# Side-chain swaps in a minibinder against a SnoaL-like domain-containing protein

Target sequence: MTGFRQAVEARDVAAIEATLAPDVVFRSPVAFRPYPGKAITAAILRGVLRVFEDFRYVREIGGDRDHALVFQARIGEVEVEGCDFLRLDEDGLVSELTVMVRPLSAAHALSEAMAAQFPQIQREATEA

Starting binder sequence: NLSIEQLQDLFAADFKARMARVKEIAAKSNGEEAKAERYRIMEEMFDKFHEHFMRIIRKKAAQ

Structure prediction before any mutation:
């Protein structure tokens, strides 16, 4: 089990951040352009933790460096299923994080909920 | 020549206005046209967020 999975399941924001490489690149399920760096990635993940209800990882498929973590969650009445694709660097830190979600209605619900988080995410990402 | 704090405040104000518009549309209708308009506004908000974040990072690098 990856350190990232353990930290997310513990809802331990500091531990989650510690699993990220300084140069991690985050690719969101709702916008194509990637976000560079640990500060913005950690802030986005804090926002996601505030948005998702009943979050749980239900399946993990992985090799040495690449891991796919299938999750289930809820936003209000909307059921969300998605996958966190991780690539680890030589130090075992997450250097790439790509998130995909299904179905289309879940992607829209996530988009709306995450947009509501943008002012807080922005301040958290730039305070460092 | 706005400060980082001024840019954050402008972003927050613009963002609030857009969220209020999304909520207003949702309150009036849940039809396909209303959904499409809300999704268009949301897509613009994601683009604005990315642009704003990059502007802040560039401004910090120049200081």
């Amino acid at each position: 089990m990856t350190g990232f999975r353990q930290a997310v399941e513990a809802r331990d924001v500091a531990a989650i951040e510690a699993t990220l490489a300084p140069d991690v690149v985050f690719r969101s399920p709702v916008a194509f352009r990637p976000y560079p760096g640990k500060a913005i990635t950690a802030a986005i993940l804090r926002g996601v933790l505030r948005v998702f209800e009943d979050f749980r990882y239900v399946r993990e498929i992985g090799g040495d460096r690449d891991h796919a973590l299938v999750f289930q969650a809820r936003i209000g009445e909307v059921e969300v299923e998605g996958c966190d694709f991780l690539r680890l660097d030589e130090d075992g830190l997450v250097s790439e994080l790509t998130v995909m979600v299904r179905p289309l209605s879940a992607a829209h619900a996530l988009s709306e909920a995450m947009a509501a988080q943008f002012p807080q995410i922005q301040r958290e990402a730039t305070e460092a | 020549n706005l400060s980082i704090e001024q840019l954050q405040d402008l972003f927050a104000a613009d963002f609030k206005a857009r969220m209020a518009r999304v909520k207003e549309i949702a309150a009036k209708s849940n039809g396909e046209e209303a959904k499409a308009e809300r999704y268009r506004i949301m897509e613009e908000m994601f683009d604005k967020f990315h642009e704003h974040f990059m502007r802040i990072i560039r401004k910090k690098a120049a200081q």

Every structure and binding outcome described here was predicted by computation rather than measured.

## F46L

The F46L swap, in the binder's second helix, was predicted to be tolerated, and the starting design remained the reference. Phe46 had rested against target Val30, Ala31, Ser111 and Phe118. Leucine may have preserved enough hydrophobic bulk, but the mutant could not be placed reliably on the target, leaving that explanation uncertain.

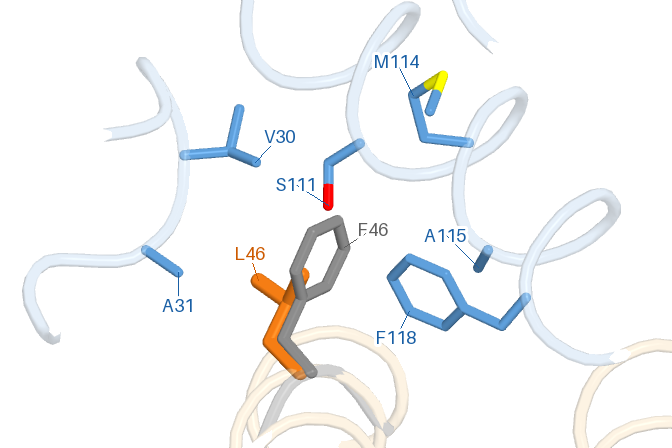
F46L beside target Val30, Ala31, Ser111 and Phe118, with the old side chain gray, the new one orange and target residues blue. In every panel, a dashed line is a polar contact in that particular model; the text follows the consensus of the predictions, so the two can differ.

## I57Q

Predicted affinity rose with I57Q, which became the reference. Neither isoleucine nor glutamine at this second-helix position made a lasting contact with the target, so the contacts did not explain the gain. A polar side chain may simply have suited an exposed site.

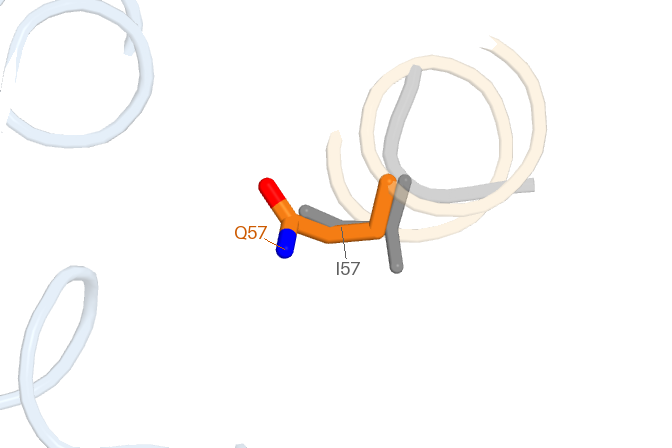
I57Q, with no target residue near enough to be drawn.

## I56N

The neighboring swap I56N was predicted to be severely damaging. Binder Ile56 had leaned on target Thr126, whereas the mutant had no dependable bound arrangement. Asparagine offers less nonpolar surface and is a poor helix former, and either property could have unsettled this end of the second helix.

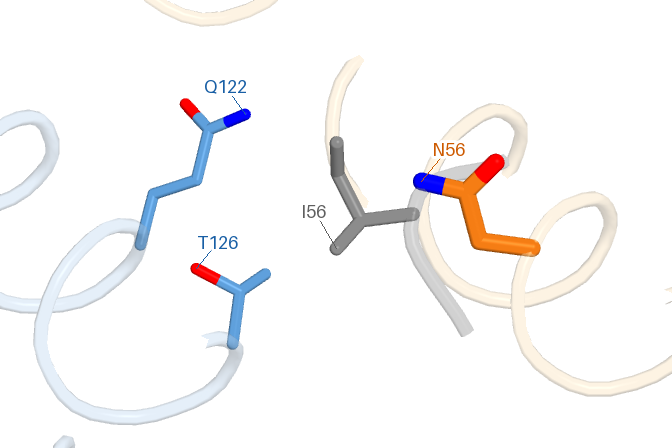
I56N near target Gln122 and Thr126.

## F15M

In the first helix, F15M was predicted to boost binding greatly and was carried forward. Methionine touched target Phe118 and Pro119, just as phenylalanine had. Elsewhere, binder Met19 now reached target Glu112, and binder Phe53 reached target Pro36. Replacing a rigid ring with a flexible chain perhaps let both helices settle more closely.

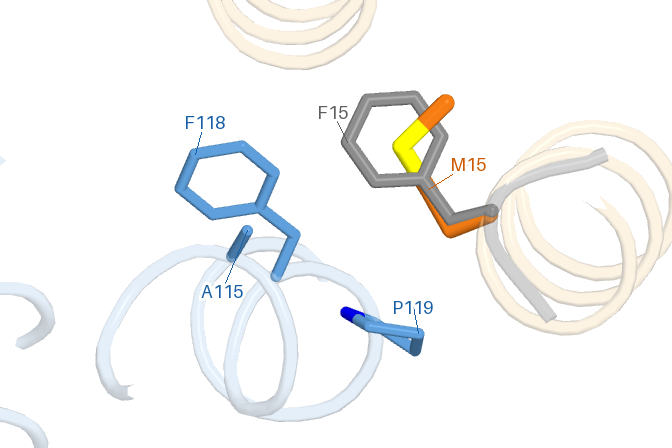
F15M with target Ala115, Phe118 and Pro119.

## F11Y

Predicted binding was far weaker with F11Y. Phe11, on the binder's first helix, had nestled among target Phe118, Pro119 and Gln122, but the mutant gave no trustworthy complex. Tyrosine adds only a hydroxyl, which suggested that the site lacked either room or a hydrogen-bond partner for it.

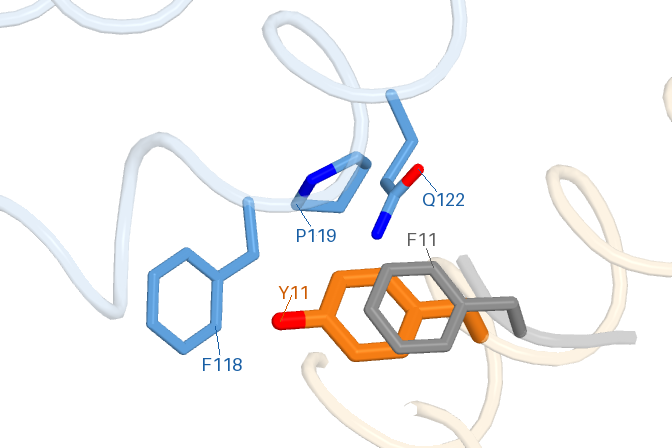
F11Y overlaid on the reference's pose, with target Phe118, Pro119 and Gln122.

## F46H

The F46H swap was computed to be favorable, and this mutant became the reference. Histidine kept the contacts with target Val30, Ser111 and Phe118, gave up Ala31, and hydrogen-bonded to both the side chain and backbone of Ser111. Binder Asp47 also gained a backbone hydrogen bond with target Arg33, and binder Phe49 met target Ile44. A smaller, polar ring plausibly suited a site containing serine, although the gain could not be assigned to its hydrogen bonds alone.

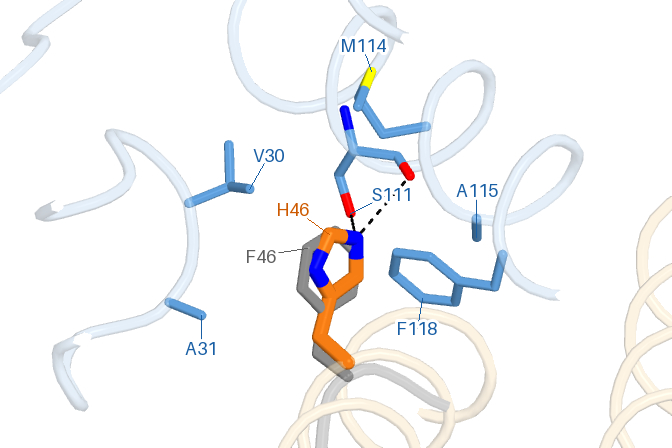
F46H among target Val30, Ala31, Ser111 and Phe118.

## A12L

With A12L, predicted affinity fell sharply. Both side chains touched target Pro119, but other first-helix contacts disappeared: binder Gln8 lost its hydrogen bond to the target's Gln122 backbone, Met15 left target Pro119, and Met19 left target Glu112. The larger leucine probably wedged the helix away from the surface.

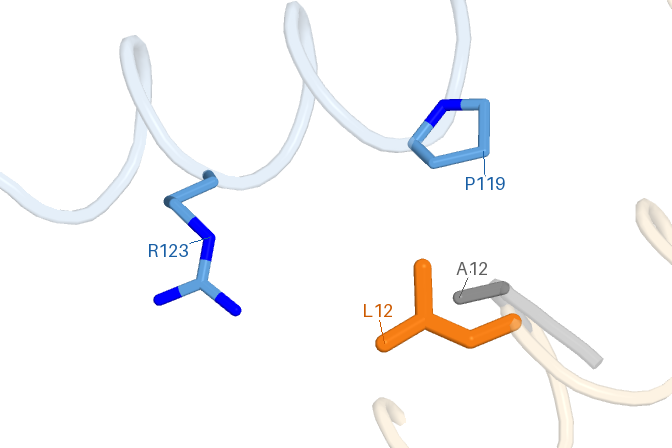
A12L near target Pro119 and Arg123.

## M19L

The M19L swap was predicted to diminish binding. Met19, on the first helix, had spanned target Glu112, Ala115 and Ala116, while leucine reached only the alanines. Binder Phe49 also lost target Ile44. Methionine's longer, unbranched chain seemed better able to cover this patch.

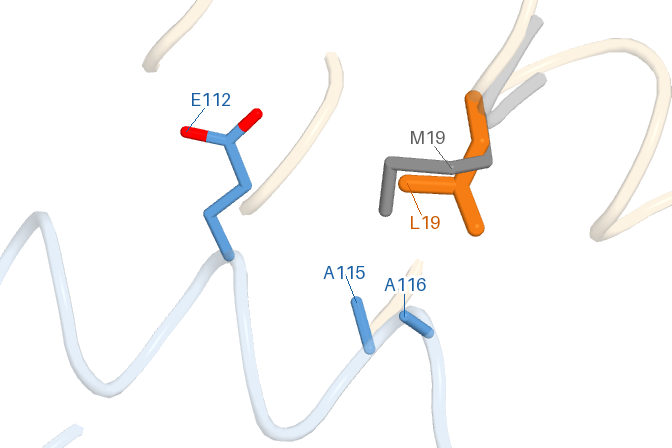
M19L facing target Glu112, Ala115 and Ala116.

## Q8I

The Q8I mutant was computed to be unfavorable. Binder Gln8 had lain against target Gln122 and hydrogen-bonded to its backbone and to Thr126. Isoleucine touched Gln122, Arg123 and Thr126 but could form neither bond. On the second helix, Phe49 lost target Ile44 and a backbone hydrogen bond with Gln122, and Phe53 lost target Tyr35. The cost could have come from the missing bonds, isoleucine's shape, or both.

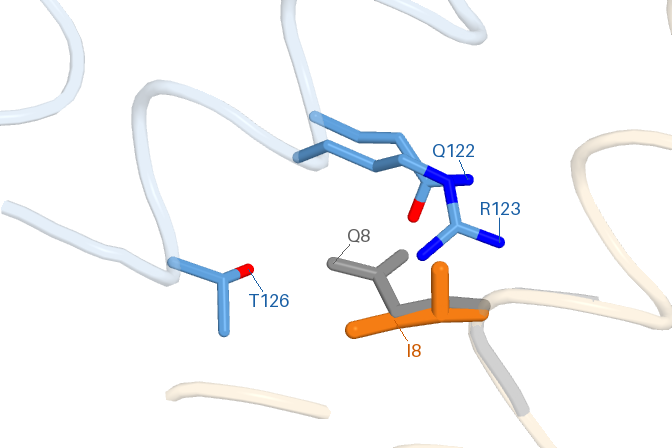
Q8I alongside target Gln122, Arg123 and Thr126.

## M42V and E51D

Together, M42V and E51D gave stronger predicted binding, and both second-helix swaps entered the reference. Val42 retained methionine's contact with target Glu112 and added Ser111. Asp51 formed a salt bridge with target Arg33, which Glu51 had only grazed. Closer packing and better charge pairing were both plausible causes, but neither swap was tested alone.

Binder Lys16, Val22 and Met45 also gained contacts with target Pro119, Glu112 and Phe118, respectively. In exchange, binder His46 lost target Val30, and binder Phe49 lost target Ile44 and its backbone hydrogen bond with Gln122.

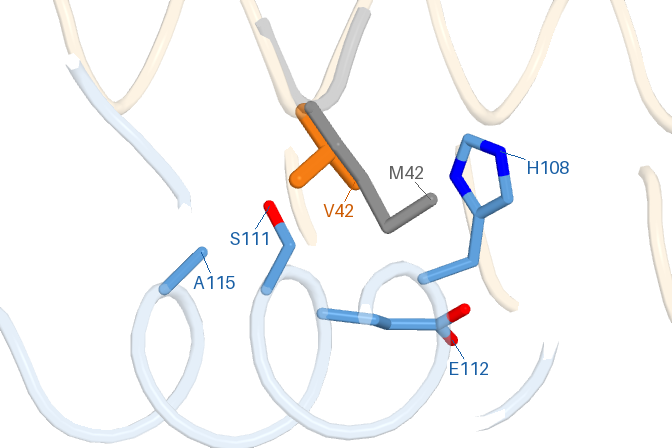
M42V with target His108, Ser111, Glu112 and Ala115.

## Q8L

Predicted affinity was essentially unchanged by Q8L, so the reference kept Gln8. Leucine touched the same three target residues as isoleucine had and gave up the hydrogen bond to Thr126. Binder Phe53 again lost target Tyr35, but Glu5 gained a salt bridge with target Arg123, Phe49 a backbone hydrogen bond with target Gln122, and Ile56 a contact with target Thr126.

Hydrogen bonding at position 8 therefore appeared replaceable. Leucine may have fitted the helix better than β-branched isoleucine, though the two were judged against different references.

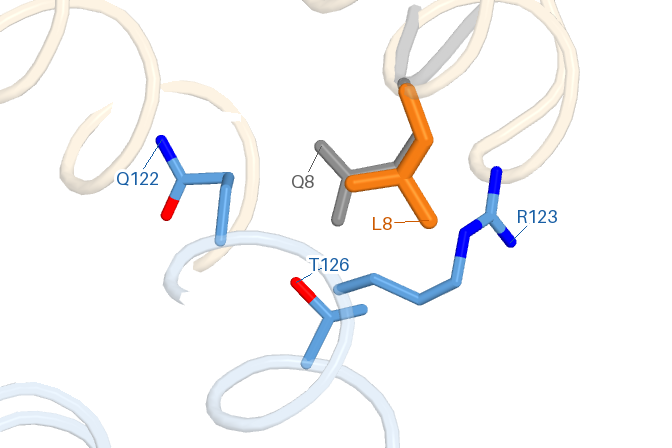
Q8L alongside target Gln122, Arg123 and Thr126.

## H46V

The H46V swap was predicted to be tolerated but was not retained. Valine preserved the contacts with target Ala31 and Phe118 without either hydrogen bond to Ser111. Binder Asp47 lost its salt bridge with target Arg33, while binder Phe49 traded target Ile40 for Ile44 and regained its backbone bond with Gln122. The Ser111 bonds were apparently dispensable, or offset by these adjustments.

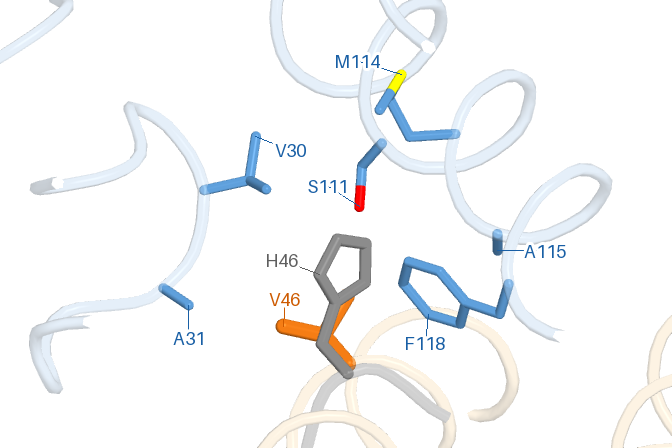
H46V among target Val30, Ala31, Ser111 and Phe118.

## H50V

Predicted binding weakened with H50V. Valine still touched target Arg33 and Tyr35 but lacked histidine's hydrogen bond to the Pro34 backbone. Binder Asp47 lost both polar links to Arg33, and binder Phe53 parted from Tyr35. His50 thus seemed to help hold the second helix against this target loop.

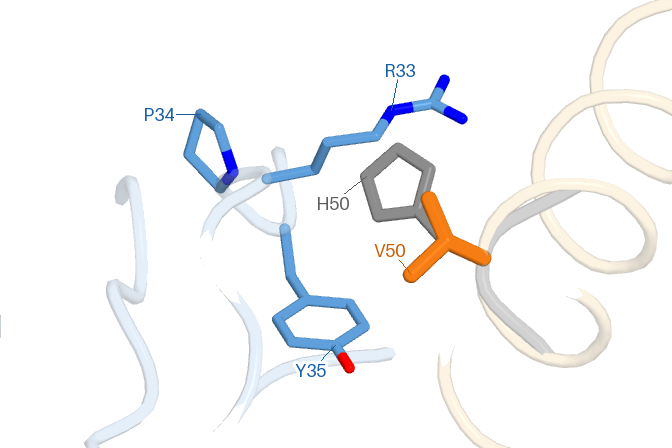
H50V beside target Arg33, Pro34 and Tyr35.

## H46N

The H46N mutant was computed to be about neutral, and His46 stayed. Asparagine maintained contact with target Ala31 and Phe118 and bonded to the Ser111 side chain, though not its backbone. Binder Phe49 gained a backbone hydrogen bond with target Gln122 and lost Ile40. As with valine, the site appeared to accept a compact alternative.

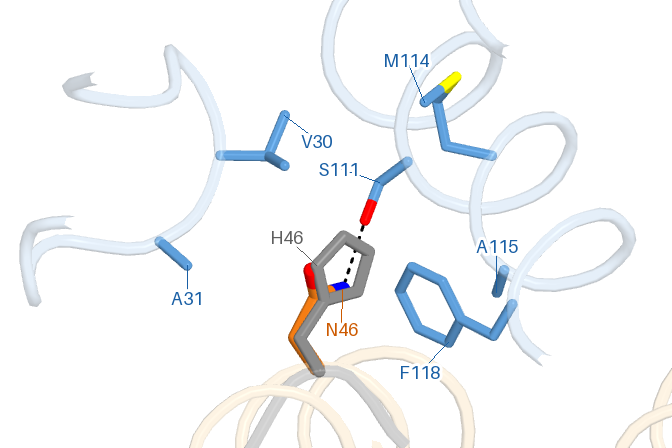
H46N among target Val30, Ala31, Ser111 and Phe118.

## M15Y

Predicted affinity fell with M15Y. Tyrosine kept the contacts with target Phe118 and Pro119, added Ala115, and hydrogen-bonded to the backbones of Ala115 and Ala116. However, binder Phe11 lost target Phe118 and Gln122, and binder Lys16 lost Pro119. Since phenylalanine had also fared worse than methionine, an aromatic ring here probably hindered neighboring contacts, at a cost the new bonds did not repay.

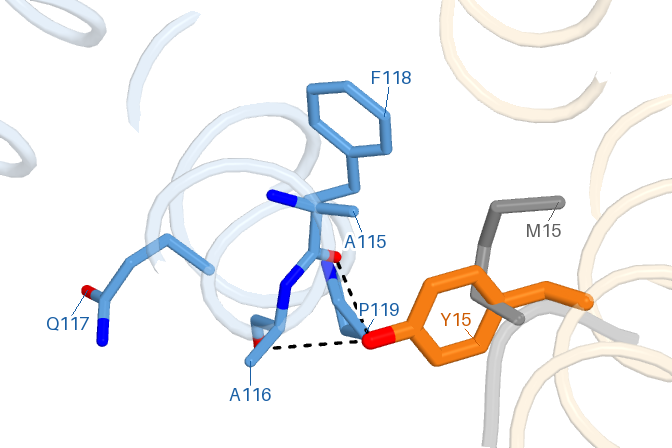
M15Y with target Ala115, Ala116, Phe118 and Pro119.

## F49Y

The F49Y swap was computed to be strongly unfavorable. Binder Phe49 had sat among target Tyr35, Ile40, Phe118, Ile121 and Gln122, and the mutant could not be positioned with confidence. Burying a hydroxyl in this largely nonpolar pocket was a likely cause.

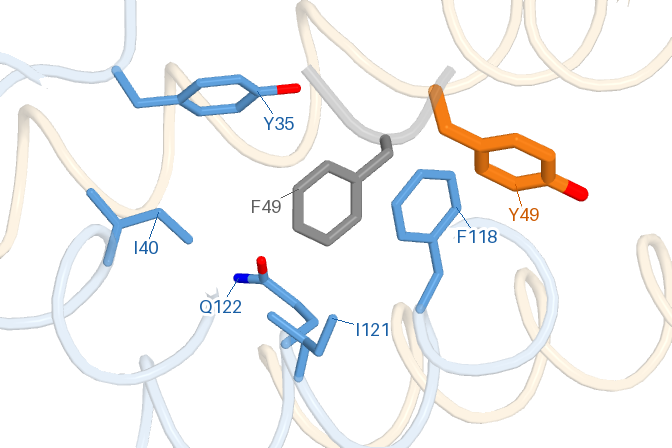
F49Y overlaid on the reference's pose, with target Tyr35, Ile40, Phe118, Ile121 and Gln122.

## The design with F15M, M42V, F46H, E51D and I57Q

The best design of the series carried these five swaps. Its interface was modelled with confidence, and its predicted binding was far stronger than that of the start.

Final binder sequence: NLSIEQLQDLFAADMKARMARVKEIAAKSNGEEAKAERYRIVEEMHDKFHDHFMRIQRKKAAQ

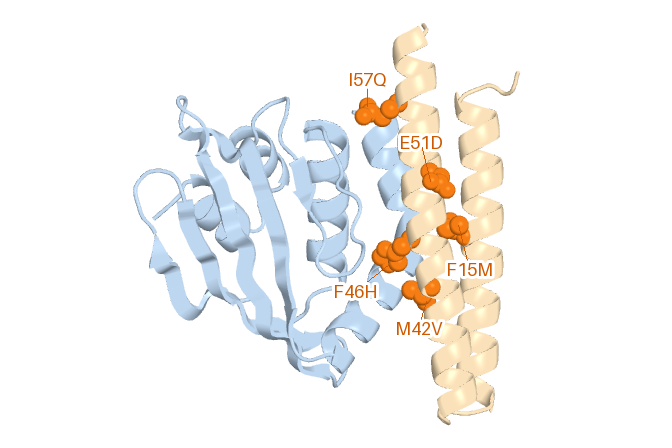
The final complex, with the target pale blue, the binder pale orange and side chains that differ from the start as orange spheres.

## What the predictions favored

On the binder's first helix, the predictions favored a close fit along the target from Glu112 to Thr126: phenylalanine at 11, a small alanine at 12, and flexible methionines at 15 and 19. Position 8 accepted glutamine or leucine.

On the second helix, they favored Phe49 in the hydrophobic pocket, His50 bonded to the target loop, and a hydrophobic Ile56 beside a polar Gln57. Val42 and Asp51 were advantageous as a pair. Histidine improved on phenylalanine at 46, where valine and asparagine later did about as well as histidine. The final model also paired binder Asp47 and Asp51 with target Arg33, and binder Arg38 with target Glu112, although positions 38 and 47 were never varied.

The predictions argued against added hydroxyls at 11 and 49, bulk at 12, aromatic rings at 15, isoleucine at 8, leucine at 19, valine at 50 and asparagine at 56. Extra contacts at one position were no guarantee of stronger predicted binding when neighboring residues lost theirs.